# Substitutions in a minibinder against a DUF3347 protein

The target is a DUF3347 domain-containing protein from Reichenbachiella, possibly a single domain of it.

Target sequence: MKRKTISTLLMGVYLGAVACSGPSKSTEDQADLTETKGLEEISEETIETTVPEAMMTQEQVRQVVAGYLSIKDALVKSDSVAAGVAASEIVPILDGREELTLKLKVDVEYISDGVDLEAQRSAFYKLSENVYMLVKSTDAMDVPLYRQYCPMARHNEGAYWLSTEKEVLNPYFGDQMLRCGSVKEEI

Starting binder: QELSPEQREEFRKALKDFLEFLGEFIEKRKEETGEENPFKDPEVTKEIEEFMKWFLENWKKRLAQ

This is the structural model for those sequences.
């Protein structure tokens, strides 16, 4: 009960939480170091969460998405070599320390080093979820993307992917079930 | 053997998603072929049969682990 209420409140207070983090720390005791008072206080406030999170530029996001789509197309053709090559081309772009960037990198590297098609498709499921998050969070794309879904992927657990086409070409099955999927969202 | 309550819910969810997909697939194929009865097209029929086969095999595989 209380967690449900807190969750609802948290959803409405996302902006509030961000606003609260900035102004609350004026009570630090370092005022005793009075000669460096101004610099010391500024240093303390700036060292809070000041570790730079390297955000991808919009151009980098487009390059990552283009590489993702190349991986998808390779998997549609059941071409593990092409999928690995496409993944290797976007690894250098994923060099930041932001949490989403790190998640993308894990799966892209796994596909790049891929030992076989099944392993690549398993990582591709996770990659698809994180690329979806990237696209939704950055508003970088100039063209629509379609989020597609096949309920039989992952032994009926289902899986999503993104495409620039409404036509369904399934990357989890390739020719085995090429048309398994439907458009669930236009981004 | 008997499905656990968790396995029954997993099956129900999977079946629901599968039936929604089939409905969407059939509507899409009607638009593409112009044929109101999708089962007049042997390719559509074969696709649907293959989907059903995969759904059942996937479930059987999950139960056997």

All structures here are computed models, and every binding outcome is a prediction drawn from them rather than a measurement.

1. Adding E20K+E32R+N58Q to the binder should make binding much weaker, so the starting design remains the current lead. The variant has no reliable pose, but we can see what is at risk. Binder Glu32, on the first helix, forms a salt bridge with target Arg179, which arginine would probably repel. Binder Asn58, on the second helix, hydrogen-bonds to target Asn156 and the Met152 backbone, a geometry the longer glutamine may miss. Binder Glu20 only grazes target Lys184.

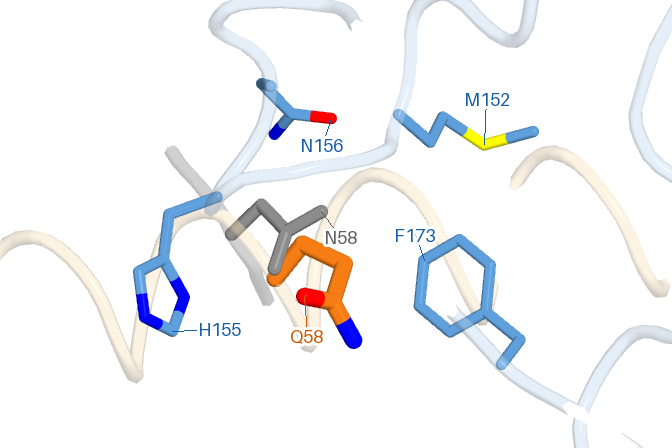
N58Q beside target Met152, His155, Asn156 and Phe173, with the old side chain gray, the new one orange and target residues blue. Here and below, any dashes link polar atoms that lie close in one sampled model; the text counts only contacts that most of the models share.

2. Variant D17N+W54M, scored against the target, shows a predicted gain in affinity and becomes the current lead. Binder Trp54 lies against target Phe173, Gln176 and Met177; methionine keeps Phe173 and Met177 and trades Gln176 for Met152. A flexible side chain may fit this nonpolar patch better than a rigid indole. Binder Asn17 gives up the packing and hydrogen bond that aspartate made with target Tyr149. The pose moves, and binder Asn58 gains a hydrogen bond to target His155. Neither substitution can be credited alone.

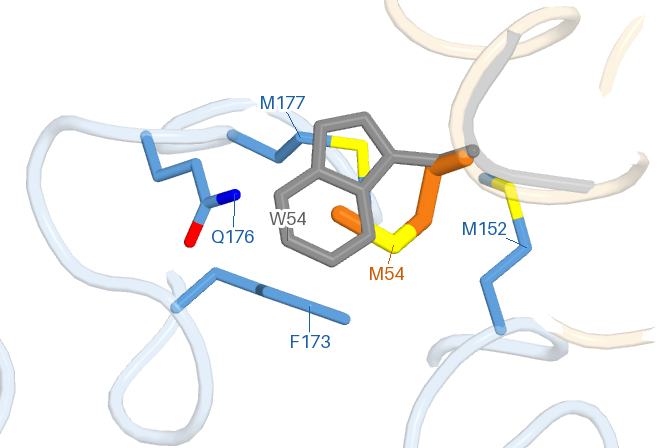
W54M with target Met152, Phe173, Gln176 and Met177, the old binder laid onto the new pose.

3. Relative to the current lead, F11L+K28N+F51M makes the modelled interaction much weaker and is dropped. On the second helix, binder Met51 reaches the same target residues as phenylalanine (Met152, Met177 and Cys180), though perhaps less snugly than a flat ring. Binder Leu11 loses the phenylalanine's contact with target Gly16, and position 28 stays marginal. As the binder shifts, its Phe21 leaves target Met152 and its Asn58 loses the bond to His155, so the damage looks distributed.

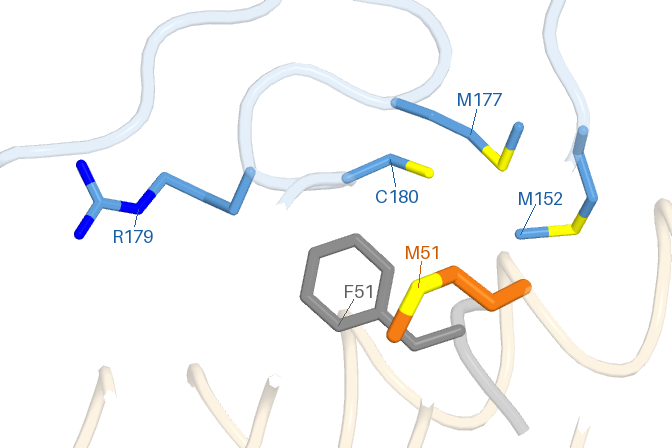
F51M among target Met152, Met177, Arg179 and Cys180.

4. Adding K28H+F55V should weaken binding greatly, and the lead stands. No trustworthy pose emerges. In the lead, binder Lys28 hardly reaches target Val168, whereas Phe55, on the second helix, packs against target Met152 and Asn156. That makes F55V the likelier cause: valine is much shorter, and its β-branching suits a helix poorly.

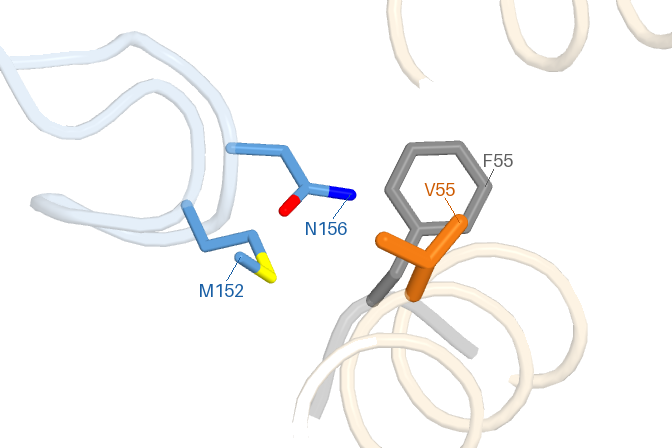
F55V next to target Met152 and Asn156.

5. Variant F21A+F51Y comes out with a large loss in predicted affinity and is set aside. Binder Phe21, on the first helix, spans target Pro151, Met152, Cys180 and Gly181, while alanine reaches only Pro151 and Met152. Binder Tyr51 keeps target Met152 and Met177 but also loses Cys180, and in the altered pose binder Phe55 comes off Met152. New hydrogen bonds from binder Asn17 and Lys28 to the target backbone apparently cannot replace the lost nonpolar packing.

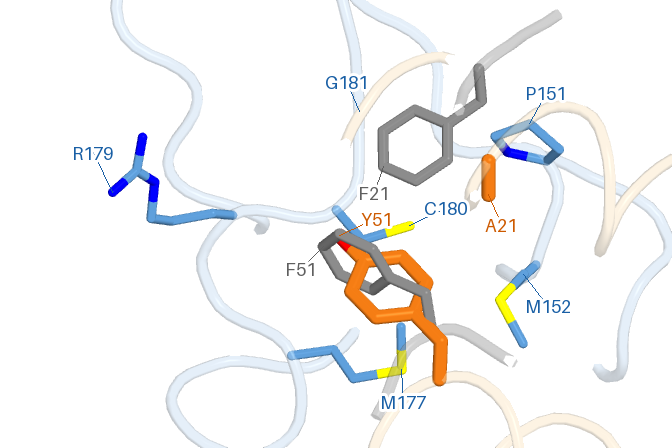
F21A+F51Y with target Pro151, Met152, Met177, Arg179, Cys180 and Gly181.

6. Against the current lead, K16R+K30R leaves the predicted interaction about as strong as before, and the lead is kept. Both positions are on the binder's first helix, and neither holds a steady contact with the target as lysine or arginine. The pose shifts, but preserving charge away from the contact surface would be expected to matter little.

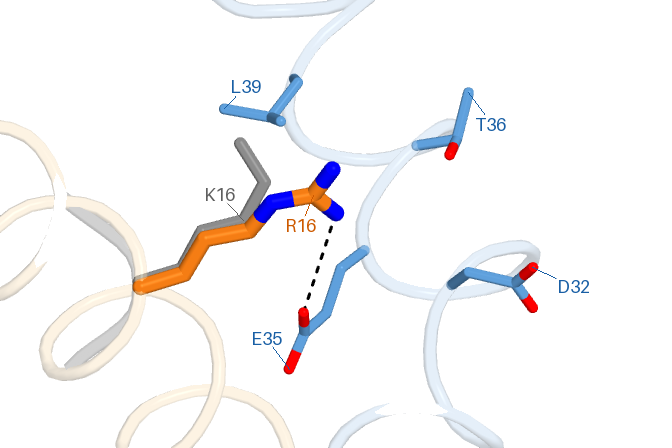
K16R with target Asp32, Glu35, Thr36 and Leu39, the old binder laid onto the new pose.

7. Adding F51Y+F55V is expected to make binding far weaker, so neither is kept. Binder Tyr51 retains the phenylalanine's partners, target Met152, Met177 and Cys180, but brings a hydroxyl to a largely nonpolar site. Binder Val55 still touches target Met152 and keeps the backbone hydrogen bond to Asn156, yet no longer packs against that asparagine. The pose moves, and either substitution could be responsible.

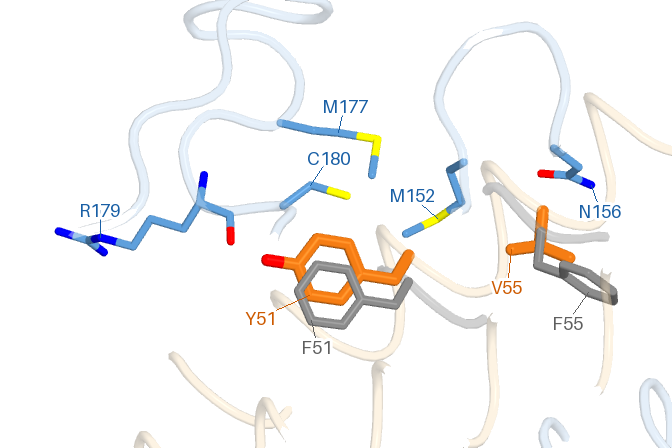
F51Y+F55V beside target Met152, Asn156, Met177, Arg179 and Cys180.

8. Variant E20P+L56I+R62Y gives a large drop in computed affinity and is discarded. Binder Arg62, near the end of the second helix, packs on target His155 and hydrogen-bonds to its backbone; tyrosine does neither in the shifted pose. Binder positions 20 and 56 make no lasting target contact before or after. Even so, proline lacks the amide hydrogen a helix needs, and in the middle of the first helix it could disturb the neighbouring Phe21.

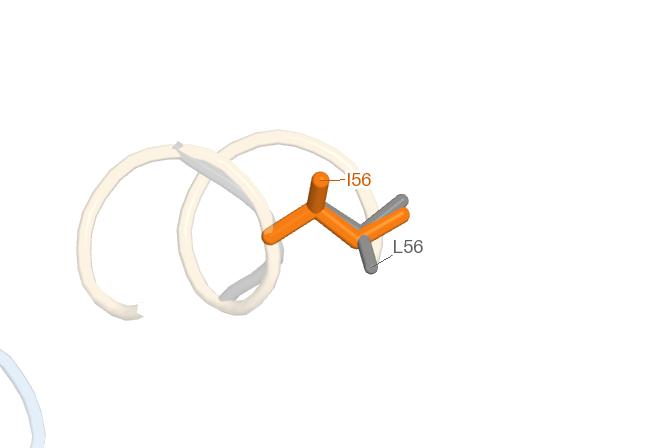
L56I, the old binder laid onto the new pose, with no target residue close enough to draw.

9. Compared with the current lead, E24K+F55L makes the predicted interaction much weaker and goes no further. The model cannot place this variant with confidence. Binder Glu24 normally hydrogen-bonds to Ser182 and pairs with Lys184 on a target strand, so lysine would put like charges together. Leucine at binder position 55 is comfortable in a helix, but like valine it lacks the ring that covers target Met152 and Asn156. The charge reversal prevents a separate verdict on it.

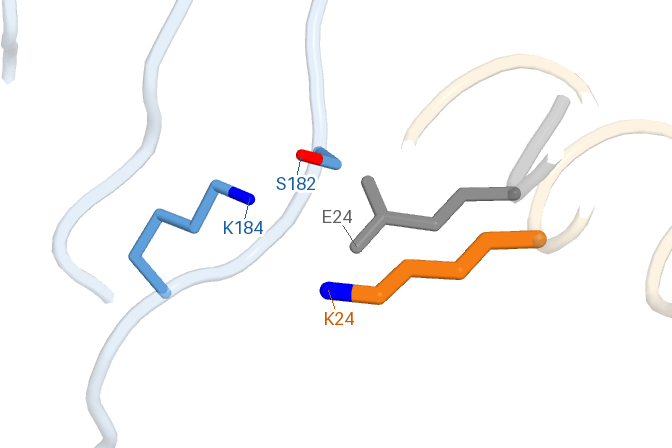
E24K near target Ser182 and Lys184, the variant laid onto the earlier design's pose.

10. Adding E50Q+F51Y+F55V should leave binding much weaker, and the lead is unchanged. Binder position 50 is peripheral, brushing target Met177 before and Gln176 after. As in step 7, binder Tyr51 keeps its neighbours while Val55 stops packing on target Asn156. The binder moves, bringing its Ala14 against Asn156 and breaking the bond from its Asn58 to target His155. Neutralising Glu50 evidently does not rescue the pair.

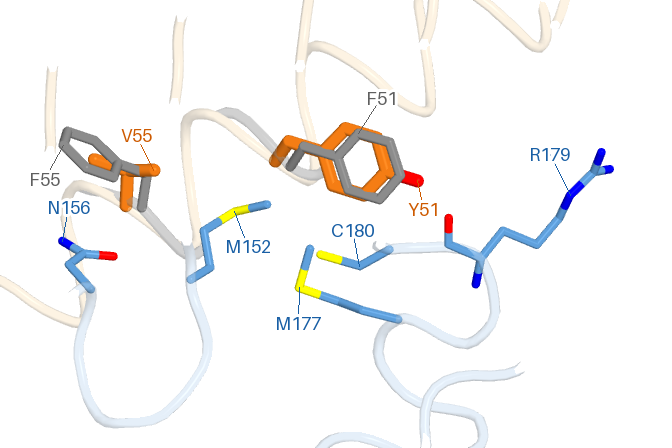
F51Y+F55V with target Met152, Asn156, Met177, Arg179 and Cys180, the old binder laid onto the new pose.

11. Variant F51Q+M52I shows a large predicted loss in affinity and is not taken forward. Binder Gln51 stays against target Met152 and Met177 but loses Cys180, and its polar amide is probably a poor match for these sulfur-containing side chains. Binder Ile52 gives up the methionine's contact with target Leu9, and binder Arg29 stops packing on target Arg179. I suspect position 51 most, though it is not isolated.

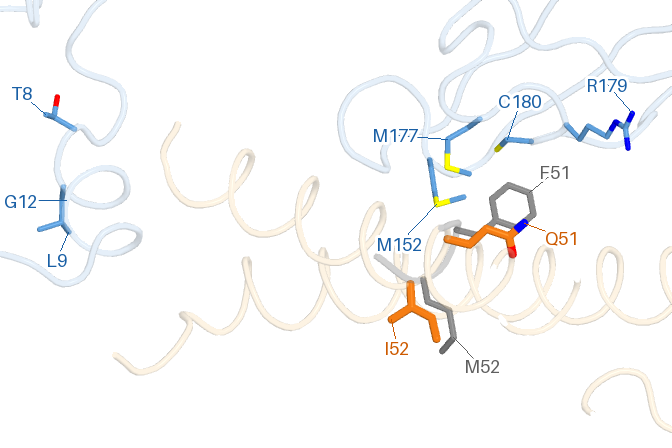
F51Q+M52I with target Leu9, Met152, Met177, Arg179 and Cys180 among the residues drawn.

12. Relative to the current lead, R29E+M52Y+W59S makes the modelled interaction stronger, and this variant takes over as lead. On the first helix, binder Arg29 sits close to the like-charged target Arg179; glutamate makes a salt bridge there instead, while binder Glu32 loses its own. Binder Ser59 hydrogen-bonds to target Asn156, which tryptophan only skimmed. Binder Tyr52 loses target Leu9, suggesting that this contact is dispensable. In the adjusted pose, binder Glu47 packs on Arg179, Glu24 packs on target Ser182, and Arg62 pairs with target Glu157. Relieving the repulsion is an attractive explanation, but the three substitutions arrive together.

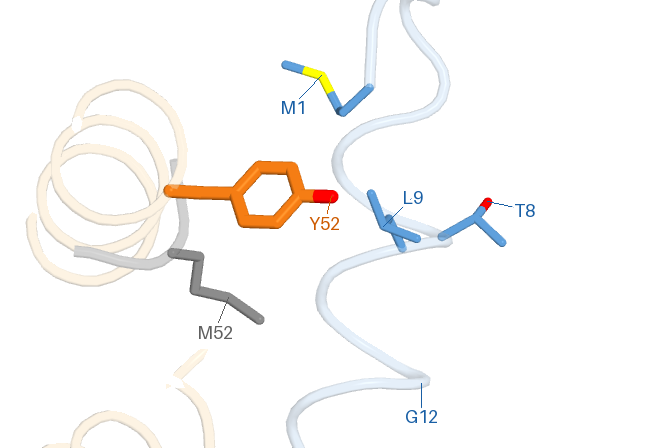
M52Y near target Met1, Thr8, Leu9 and Gly12.

13. Adding F51Y+F55V to this new lead should again make binding far weaker, so both phenylalanines stay. Binder Phe51 now also packs on target Arg179, a contact tyrosine loses. Binder Val55 once more fails to pack on target Asn156, which binder Ala14 touches as the pose moves. Better charge pairing around Arg179 does not seem to make these replacements tolerable.

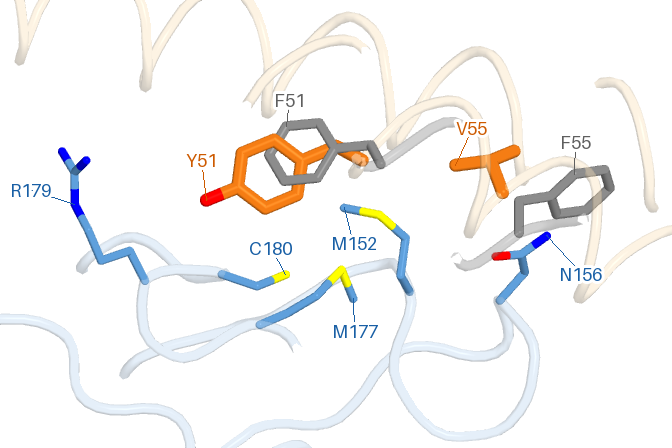
F51Y+F55V among target Met152, Asn156, Met177, Arg179 and Cys180.

14. Variant F21A+E29R+F55V suffers a large fall in computed affinity and is rejected. It yields no dependable pose, so the explanation rests on the lead. Binder Phe21 and Phe55 both pack on target Met152, one from each helix, and this variant removes both rings. It also replaces the salt bridge from binder Glu29 to target Arg179 with a likely repulsion.

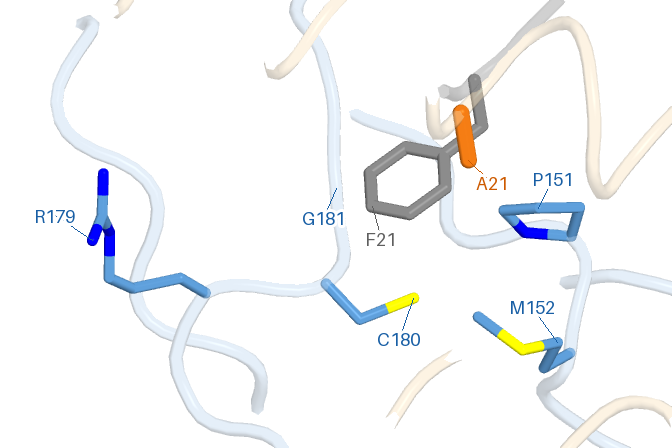
F21A with target Pro151, Met152, Arg179, Cys180 and Gly181, the variant laid onto the earlier design's pose.

15. Set against the current lead, F18M+L22Y+E49R makes the predicted interaction weaker, and the lead holds. Binder Phe18, on the first helix, packs on target Met152, whereas methionine only grazes Met152 and Pro151 in a shifted pose. Binder positions 22 and 49 have no consistent target contact in either form. Thinner packing around Met152 is a plausible cause, although the other two substitutions could affect the binder's own fold.

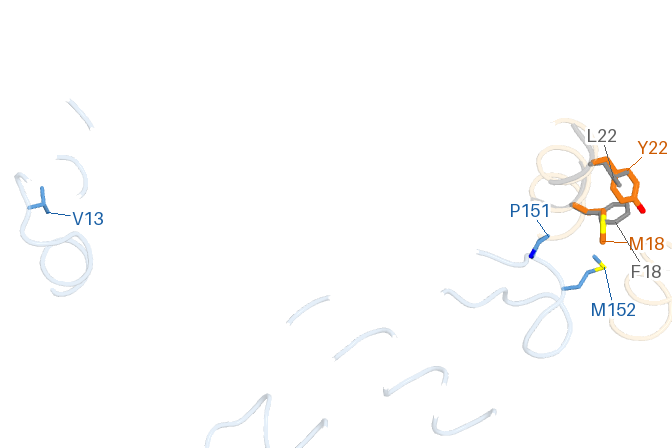
F18M+L22Y with target Val13, Pro151 and Met152.

16. Adding E47Q+F55V should make binding much weaker, and it is not adopted. Binder Glu47, on the second helix, packs and forms a salt bridge with target Arg179; neutral glutamine scarcely touches it. Binder Val55 again loses its packing on target Asn156. With the pose displaced, binder Phe18 leaves target Met152 and binder Lys28 approaches the like-charged Arg179, so both the charge pairing and the nonpolar centre appear to suffer.

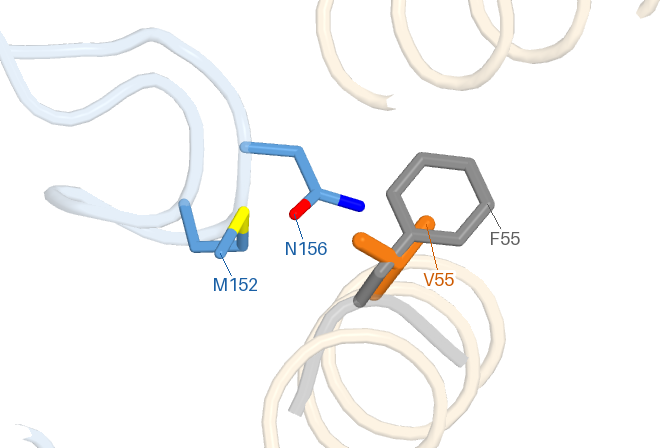
F55V beside target Met152 and Asn156, the old binder laid onto the new pose.

The best design overall is the lead from step 12, carrying D17N+R29E+M52Y+W54M+W59S. It is predicted to bind far better than the starting design, and its interface is modelled with confidence.

Final binder: QELSPEQREEFRKALKNFLEFLGEFIEKEKEETGEENPFKDPEVTKEIEEFYKMFLENSKKRLAQ

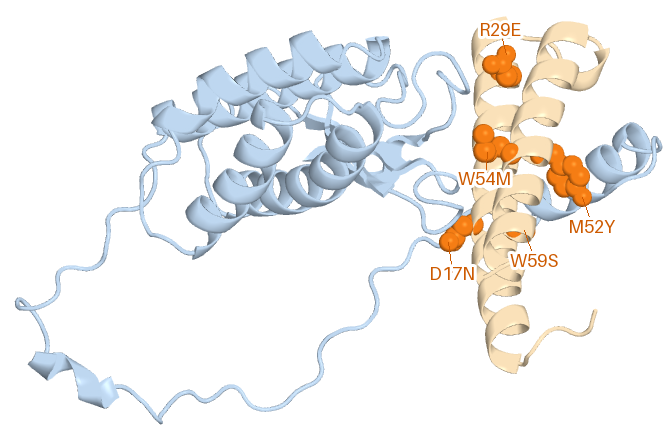
The whole final complex, with the target pale blue, the binder pale orange and the side chains that differ from the start as orange spheres.

For this target, the predictions favor a nonpolar centre around its Met152, extending to Pro151, Phe173, Met177 and Cys180. The binder supplies it with phenylalanines at 18, 21, 51 and 55 and a flexible methionine at 54. Every variant that replaces one of those phenylalanines is predicted to bind more weakly, though none is a single substitution.

Around that centre, the models favor complementary polar groups: binder glutamates at 29 and 47 for target Arg179, and at 24 for target Ser182 and Lys184. The target's loop from His155 to Glu157 is served by short hydrogen-bonding side chains at binder positions 58 and 59 and an arginine at 62. The predictions argue against positive charge facing target Arg179 or Lys184, smaller or more polar replacements for the binder's central rings, and proline within its first helix.